Scientist: The surface this antibody Fv covers is a patch of loops, flanked by helices and a bit of strand, on a bacterial DUF302 domain-containing protein.

The target sequence is: MKQMMLQEKYPVFVLELGKNETSCKTVDDIAAKLKEKIAADKRVAWIAEFDHYAHTQKLGGEIAPEIKAAKNLVFCFGLALPNPNVLAVRPRSIGIADCGEKFVINFMEAPMKPANEAMESWAKALKDLG

The starting Fv is: VH: QITLKESGPTLVKPTQTLTLTCTFSGFSLATSFVLASWIRQPPGKALEWLASILTSDKKYNNPSLKSRLTVTKDTSKNQVVLTMTNMDPVDTATYYCARTDIENYLYLDFDIWGQGTLVTVSS VL: DIQMTQSPSSLSTSVGDRVTITCRASQDILSDLAWYQQKPGKAPKLLIYAADTLQSGVASRFSGSGSGTDFTFTISSLQPEDVATYFCQQDHSDPDTFGQGTKLEIK

Here is the predicted structure of the unmutated complex.
């Protein structure tokens, strides 16, 4: 994955995944594979899937022409809620966009190294062709 | 200083049930964010994780031994108890309790261990 | 289950020497690996977690490296008090599994 600064200030991890590099054909295929990875990890729990494309349409909002579908997967790392300030950094989300010839998979950098490693590992596993 | 101490029988006959107690000192199970674990080491072999319990009473068992293991806690005594049914000579091992500090919730290593207790299973 | 293969099983070397112990996982465990020291008749002691992070209060001559499947534990300059058994542990998936251990002695 590539690390970059979104809007020159927000650290994010980005995978641009060509549709010829993955067996996944849709955003839902990607979401299903990521949900399997989350279910297999004892330190993380699945929460929800958010259809960001449908949400924006419902608001009458503008959508960039290259975005054909978009979802956020919501999940949470940890076995405890040790203090209220952890709410600022939990839960986490992975974004998935269908941009025609490629998918874009991204997430904002988490404070904890193992969380970033897990999310990056899940995303890299999507590149299962060539 | 935080310490863990295993107690229980050192000799058990085949088919009997083993009950081991881990007593925690220097912190409270009732108010701490910890995972308490049981781990054993047969003579000359690698350590084997057995079972774990959270303060919330959520439990985890090694699938290979799941039907034989029960882990419970007694927060009033600051203790965690392992029960292992149908003991066999192959279960002869040193049994350890250990804890994980889950405030760093992504690190599930064992930061404090007990001294261990040898349990011999023979007729 | 993830198998952890540790080598060597024993090692005898001199004070001041560099010591290297390796641990190999049967599958990718990212950086989810810890190293422990156990002296005879004593409780195991956590030295390193997350493959490369030194536990608080542990001497800086101890270090760890690696990710994925191949991991290394190093003592930069062996001291007399470092005589012990050392073992690795993966905490990536259940069940947690351990290396067989390396007995370290001074010649």

How should I read the comparisons?

Colleague: The structures and binding outcomes all come from a predictive model, and none is measured. H: and L: mark the binder's heavy and light chains, target residues have no prefix, and numbering is sequential along each chain. Each variant is compared with the parent sequence, meaning the best design so far.

Scientist: L:S31, in CDR-L1, hydrogen-bonds to E117. Does L:S31E undermine what the parent sequence already does well?

Colleague: Yes, predicted binding is worse, and the variant has no reliable placement on the target. Glutamate probably fits poorly because it trades a small hydrogen-bond donor for a negative charge beside E117. Serine stays.

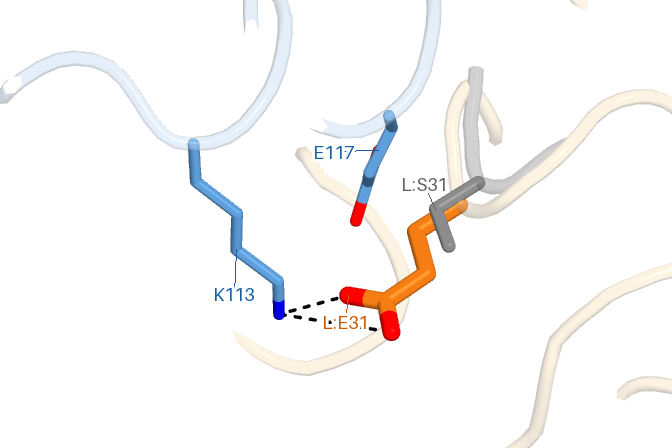
L:S31E beside K113 and E117, with the old side chain gray, the new one orange and target residues blue. Here and below, any dashes link polar atoms that lie close in one sampled model; the text counts only contacts that most of the models share.

Scientist: H:F33, in CDR-H1, rests against A80, L81 and P82. Is binding lost with H:F33D?

Colleague: No, it's predicted to be preserved. Aspartate reaches only A80, but H:L54 picks up L79, which may compensate. The ring seems dispensable here, though with nothing gained the parent sequence stands.

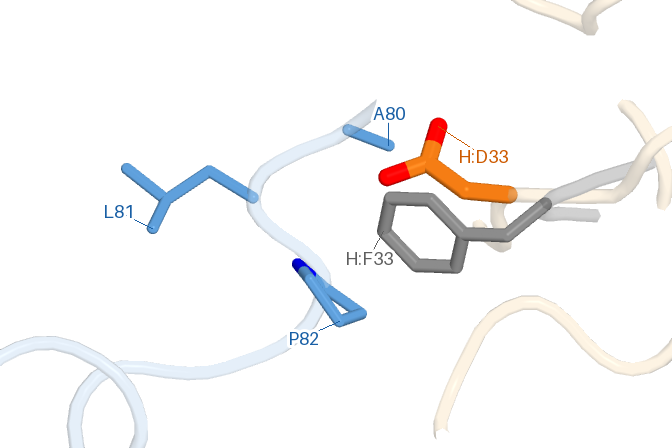
H:F33D beside the target's A80, L81 and P82.

Scientist: In CDR-H3, H:L106 makes a backbone hydrogen bond to R43 and nestles among R43, F77, M112, P114 and A115. L:L30 lies against E117 and S121. Changing both along with H:F33, is the H:F33Y/H:L106S/L:L30N variant worse at binding?

Colleague: Yes, it is modelled as worse, with no dependable binding mode. Making both leucines polar plausibly sacrifices hydrophobic packing, but the three replacements can't be judged separately.

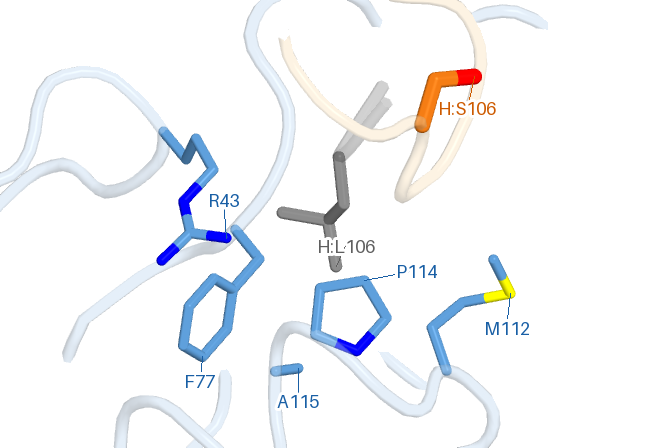
H:L106S with R43, F77, M112, P114 and A115.

Scientist: H:Y105, also in CDR-H3, contacts F77, G78, R90 and M112. Suppose H:Y105T were present. Would this become a poorer binder?

Colleague: No, a better one by prediction, and it becomes the parent sequence. Threonine only grazes M112. H:Y60 gains contact with K42, while H:F33 loses L81, H:Y107 loses M112, and H:L106 stops packing against R43. These contacts don't explain the gain; perhaps the bulky ring hinders the loop from settling.

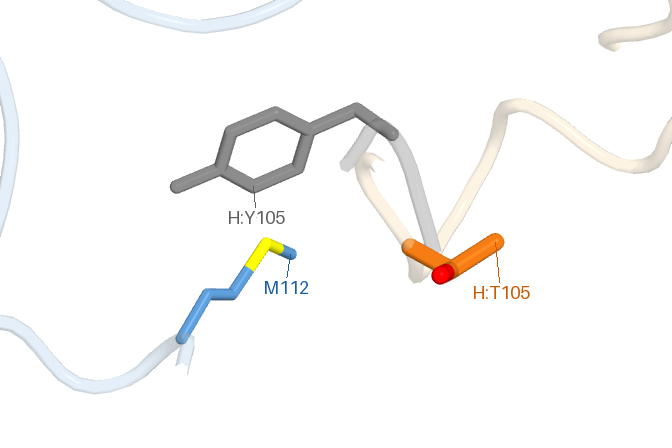
H:Y105T near M112, with the old binder laid onto the new pose.

Scientist: H:Y107 now leans on P114, H:L106 keeps its hydrophobic neighbours, and L:L30 lies by E117 and S121. Any binding benefit from H:L106V/H:Y107Q/L:L30F?

Colleague: None. It's a large predicted liability, and no convincing complex emerges. Valine has less reach, glutamine lacks a ring to lay against proline, and phenylalanine adds bulk at the helix. Any of these could be responsible.

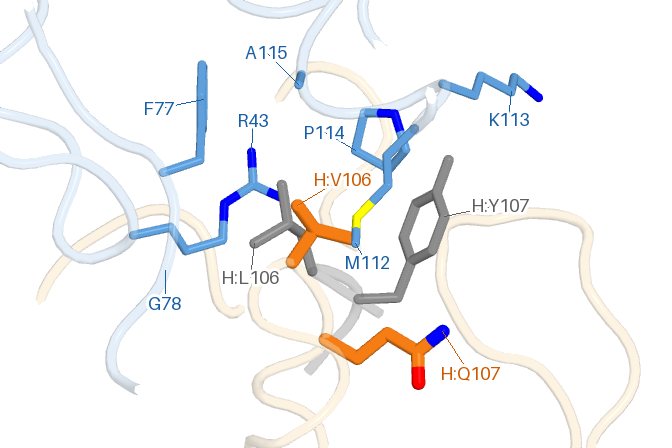
H:L106V/H:Y107Q with R43, F77, G78, M112, K113, P114 and A115.

Scientist: L:D94, in CDR-L3, lies against K42 and forms a salt bridge with it. Does L:D94Y undermine the parent sequence?

Colleague: No, its computed binding keeps pace, so the parent sequence is unchanged. Tyrosine still touches K42, without the salt bridge. L:L30 shifts from E117 to A118 and L:H92 meets D41, while H:Y60 leaves K42 and H:L106 leaves A115. L:D32 also comes near the like-charged D41. The gains and costs may cancel.

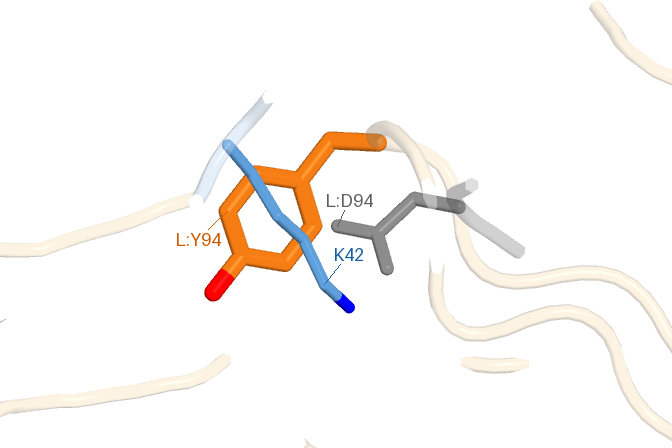
L:D94Y beside the target's K42.

Scientist: H:T105 brushes M112, H:Y107 covers P114, and L:S31 bonds to E117. Is binding lost with H:T105V/H:Y107R/L:S31G?

Colleague: Yes, predicted binding declines sharply, leaving the new contacts uncertain. Glycine can't supply serine's hydroxyl, and arginine puts a charge where a ring meets proline. Both are plausible costs, but neither is isolated from the other or from the valine.

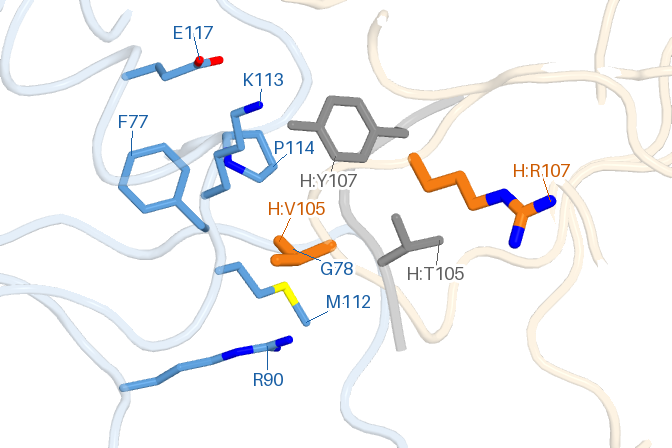
H:T105V/H:Y107R laid onto the earlier design's pose, with F77, G78, R90, M112, K113, P114 and E117.

Scientist: H:F33 now touches A80 and P82, H:N104 skims M112, and H:L106 sits among F77, M112, P114 and A115. Is the H:F33L/H:N104D/H:L106F variant worse at binding than the parent sequence?

Colleague: Yes, it is predicted to be far worse, without a settled position on the target. Crowding at H:106 is one possibility, although the added charge or the change in CDR-H1 could contribute.

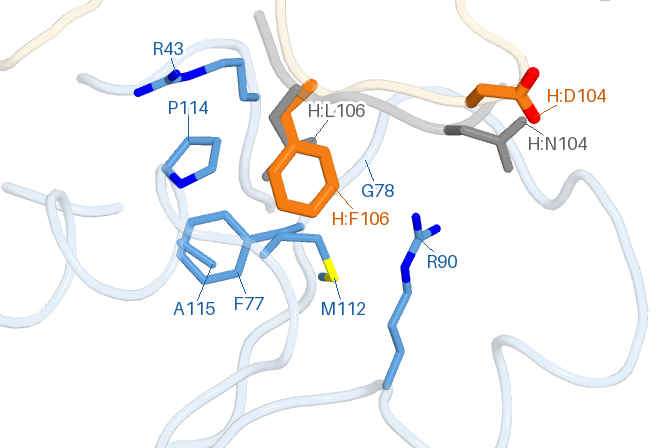
H:N104D/H:L106F with R43, F77, G78, R90, M112, P114 and A115.

Scientist: Suppose H:L106F alone were present, in that same hydrophobic patch. Would the Fv become a poorer binder?

Colleague: Yes, a much poorer one in the model, again with no trustworthy placement. This replacement is enough to do severe harm by itself. Since phenylalanine is hydrophobic too, the patch probably selects for size and shape, suiting a branched leucine over a broad, rigid ring.

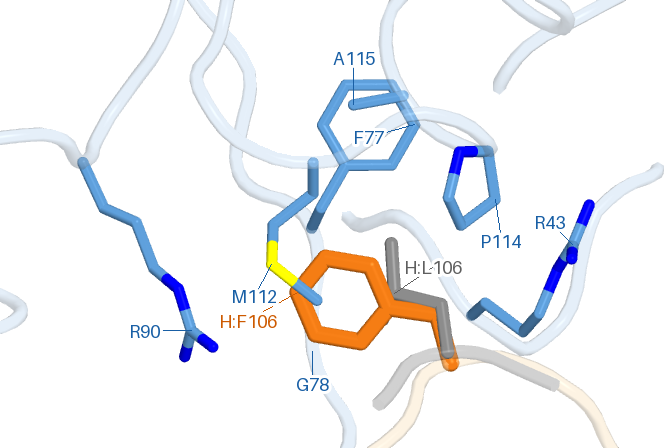
H:L106F with R43, F77, G78, R90, M112, P114 and A115.

Scientist: That leucine also has its backbone hydrogen bond to the positively charged R43. Any binding benefit from H:L106E?

Colleague: None. It's a severe computed liability, and the complex is poorly defined. Even with arginine nearby, glutamate would likely have to shed water to sit among F77, M112 and P114. Together with the phenylalanine result, this suggests that both shape and nonpolar character matter.

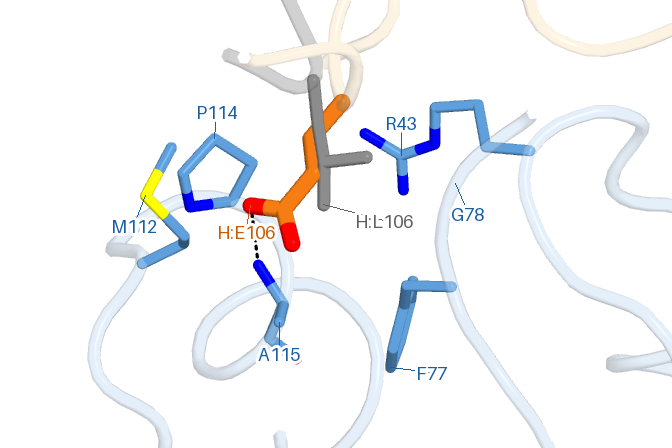
H:L106E with R43, F77, G78, M112, P114 and A115.

Scientist: Along CDR-H3, H:E103 touches P82, while H:L106 and H:Y107 both meet P114. Does H:E103Y/H:L106Y/H:Y107F undermine what the parent sequence does well?

Colleague: Yes, it badly undermines predicted binding, and no clear arrangement results. Another ring at H:106 fits the crowding explanation, though this variant can't show whether the other two replacements are tolerated.

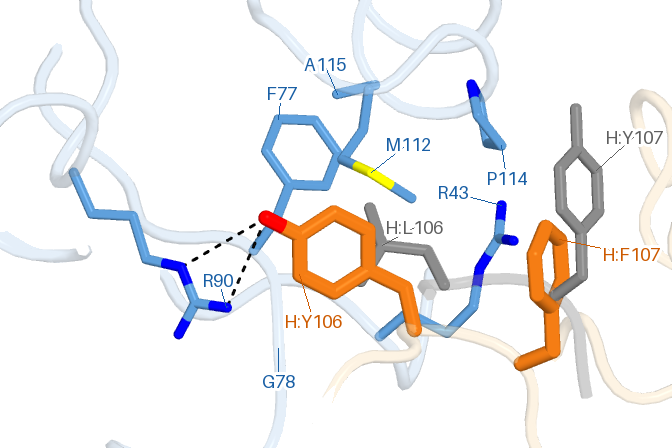
H:L106Y/H:Y107F with R43, F77, G78, R90, M112, P114 and A115.

Scientist: L:L30 rests on the target helix at E117 and S121. Is binding lost with L:L30K?

Colleague: Yes, it's expected to decline steeply. Lysine might seem a partner for E117, but there is no reliable structure to support that pairing. Leucine's compact, nonpolar surface probably suits the helix better than a flexible, charged chain.

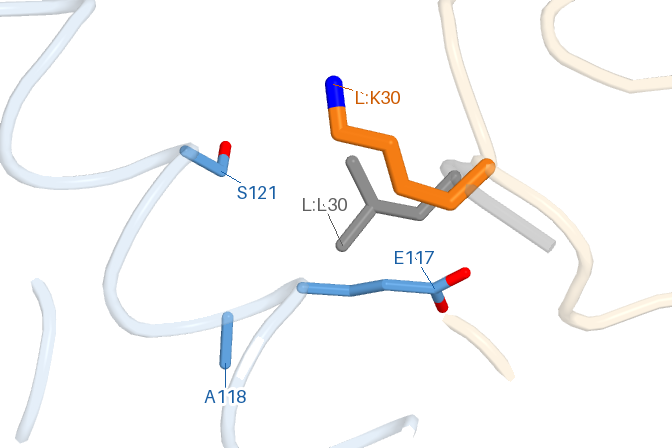
L:L30K beside E117, A118 and S121.

Scientist: Next door, L:S31 still hydrogen-bonds to E117. Is the L:S31Y variant worse at binding?

Colleague: Yes, far worse by prediction, with its contacts unresolved. Tyrosine keeps a hydroxyl but carries it much farther from the backbone. As glutamate also does poorly here, the position seems to prefer a small side chain.

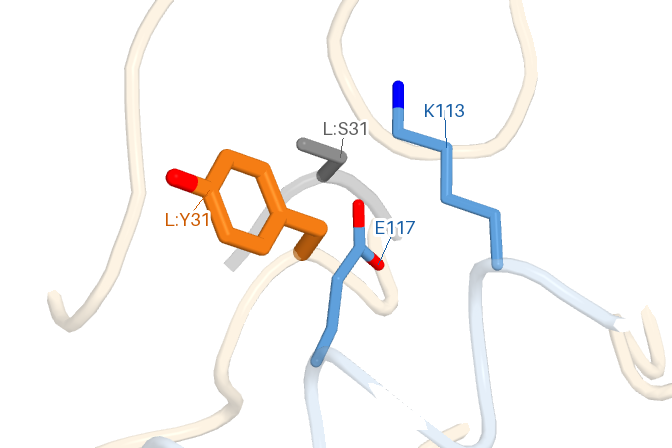
L:S31Y beside K113 and E117.

Scientist: L:D32 forms a salt bridge with R43 but lies near the like-charged E117. L:D52, in CDR-L2, pairs with K113, and H:T105 just reaches M112. Suppose H:T105S/L:D32Y/L:D52L were present. Would this become a poorer binder?

Colleague: No, a better one in the prediction, and all three replacements enter the parent sequence. L:Y32 lies against R43, while H:S105 and L:L52 make no persistent target contact. L:D28 gains a hydrogen bond to S121, and L:D91 a backbone hydrogen bond to R43. L:L30 moves from E117 to A118, H:Y60 loses K42, and H:L106 loses A115. Removing repulsion near E117 while laying a ring against arginine may outweigh the lost salt bridges, but no single replacement can take the credit.

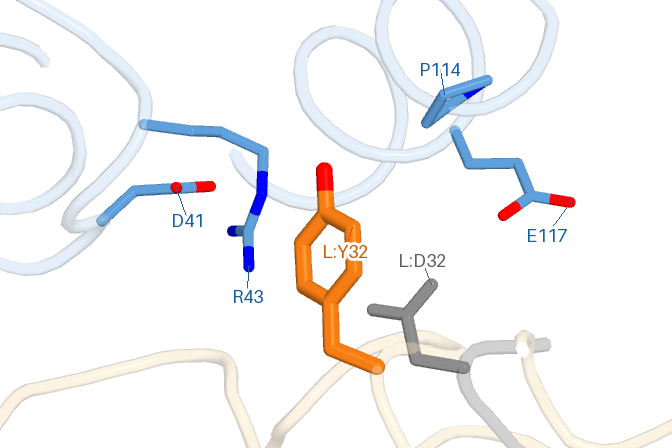
L:D32Y with D41, R43, P114 and E117.

Scientist: In this parent sequence, L:D94 still touches K42 and pairs with its charge. Any binding benefit from L:D94Y here?

Colleague: Yes, a predicted benefit, and it is carried forward. Tyrosine gives up the salt bridge but stays against K42, plausibly along the lysine's hydrocarbon stem, and other contacts are unchanged. In the earlier, neutral variant, this replacement brings L:D32 near D41. With that aspartate gone, the ring may help without the accompanying repulsion.

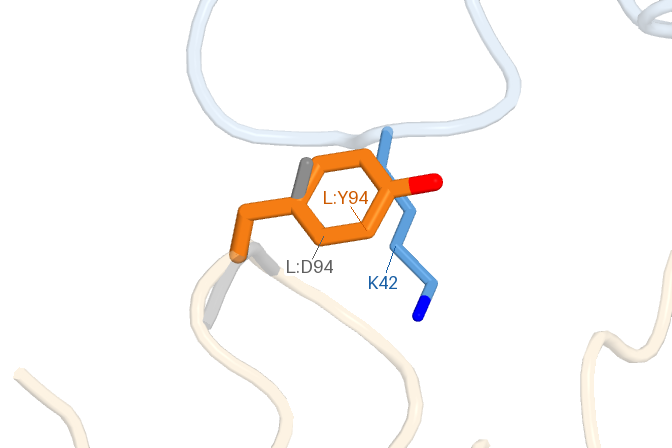
L:D94Y shown with K42 of the target.

Scientist: H:L106 contacts F77, M112 and P114, and H:Y107 contacts P114. H:L106 and L:D91 both make backbone hydrogen bonds to R43, and L:D91 adds a salt bridge to it. Does H:L106K/H:Y107M/L:D91N undermine that arrangement?

Colleague: Yes, modelled binding is worse, so the parent sequence stays. All three new residues make backbone hydrogen bonds to R43, and L:N91 has a further hydrogen bond in place of the salt bridge. But H:106 and H:107 lose their hydrophobic packing, H:F33 and H:E103 leave P82, and H:I102 leaves A80. The added hydrogen bonding apparently can't repay those combined losses.

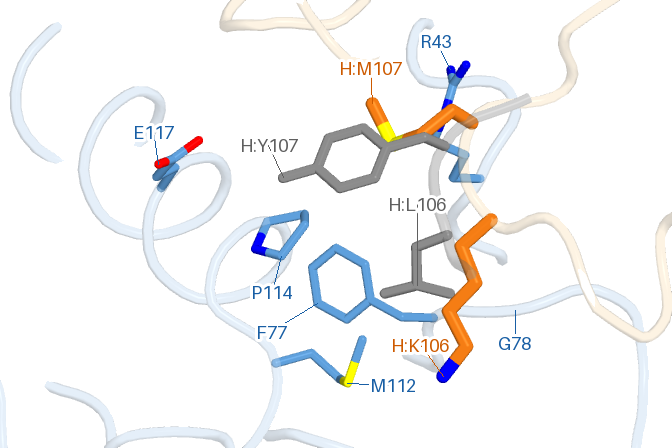
H:L106K/H:Y107M with R43, F77, G78, M112, P114 and E117.

Scientist: Which design is best overall?

Colleague: The one carrying H:Y105S/L:D32Y/L:D52L/L:D94Y relative to the start. Its predicted binding is far better than the starting Fv's, and its interface is modelled with confidence.

Its sequence is: VH: QITLKESGPTLVKPTQTLTLTCTFSGFSLATSFVLASWIRQPPGKALEWLASILTSDKKYNNPSLKSRLTVTKDTSKNQVVLTMTNMDPVDTATYYCARTDIENSLYLDFDIWGQGTLVTVSS VL: DIQMTQSPSSLSTSVGDRVTITCRASQDILSYLAWYQQKPGKAPKLLIYAALTLQSGVASRFSGSGSGTDFTFTISSLQPEDVATYFCQQDHSYPDTFGQGTKLEIK

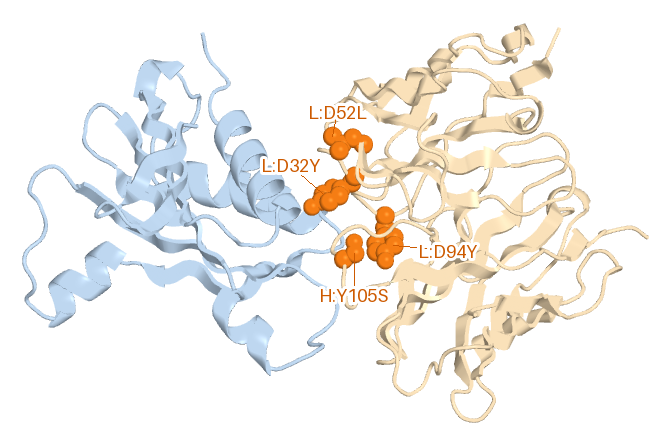
The whole final complex, with the target pale blue, the binder pale orange and the side chains that differ from the start as orange spheres.

Scientist: So what does this target want from a binder?

Colleague: The predictions favor leucine at H:106, fitted against F77, M112 and P114 with a backbone hydrogen bond to R43. Around it, H:Y107 covers P114, H:I102 and H:L108 meet L79, and H:105 does better small than as tyrosine. H:F33 touches the A80 to P82 loop but appears more forgiving.

On the light chain, they favor leucine at L:30 and serine at L:31 by the helix, with L:D28 bonding to S121. K42 and R43 take a mix of rings and charges: tyrosines at L:32 and L:94 pack against them, while L:D91 and L:D96 supply salt bridges. The support for L:Y32 comes from a combined replacement, and L:Y94 helps only in that background.

They argue against a ring or a charge at H:106, lysine at L:30 and larger side chains at L:31. An acidic side chain close to E117 or D41 is probably also best avoided, even when it offers a salt bridge elsewhere.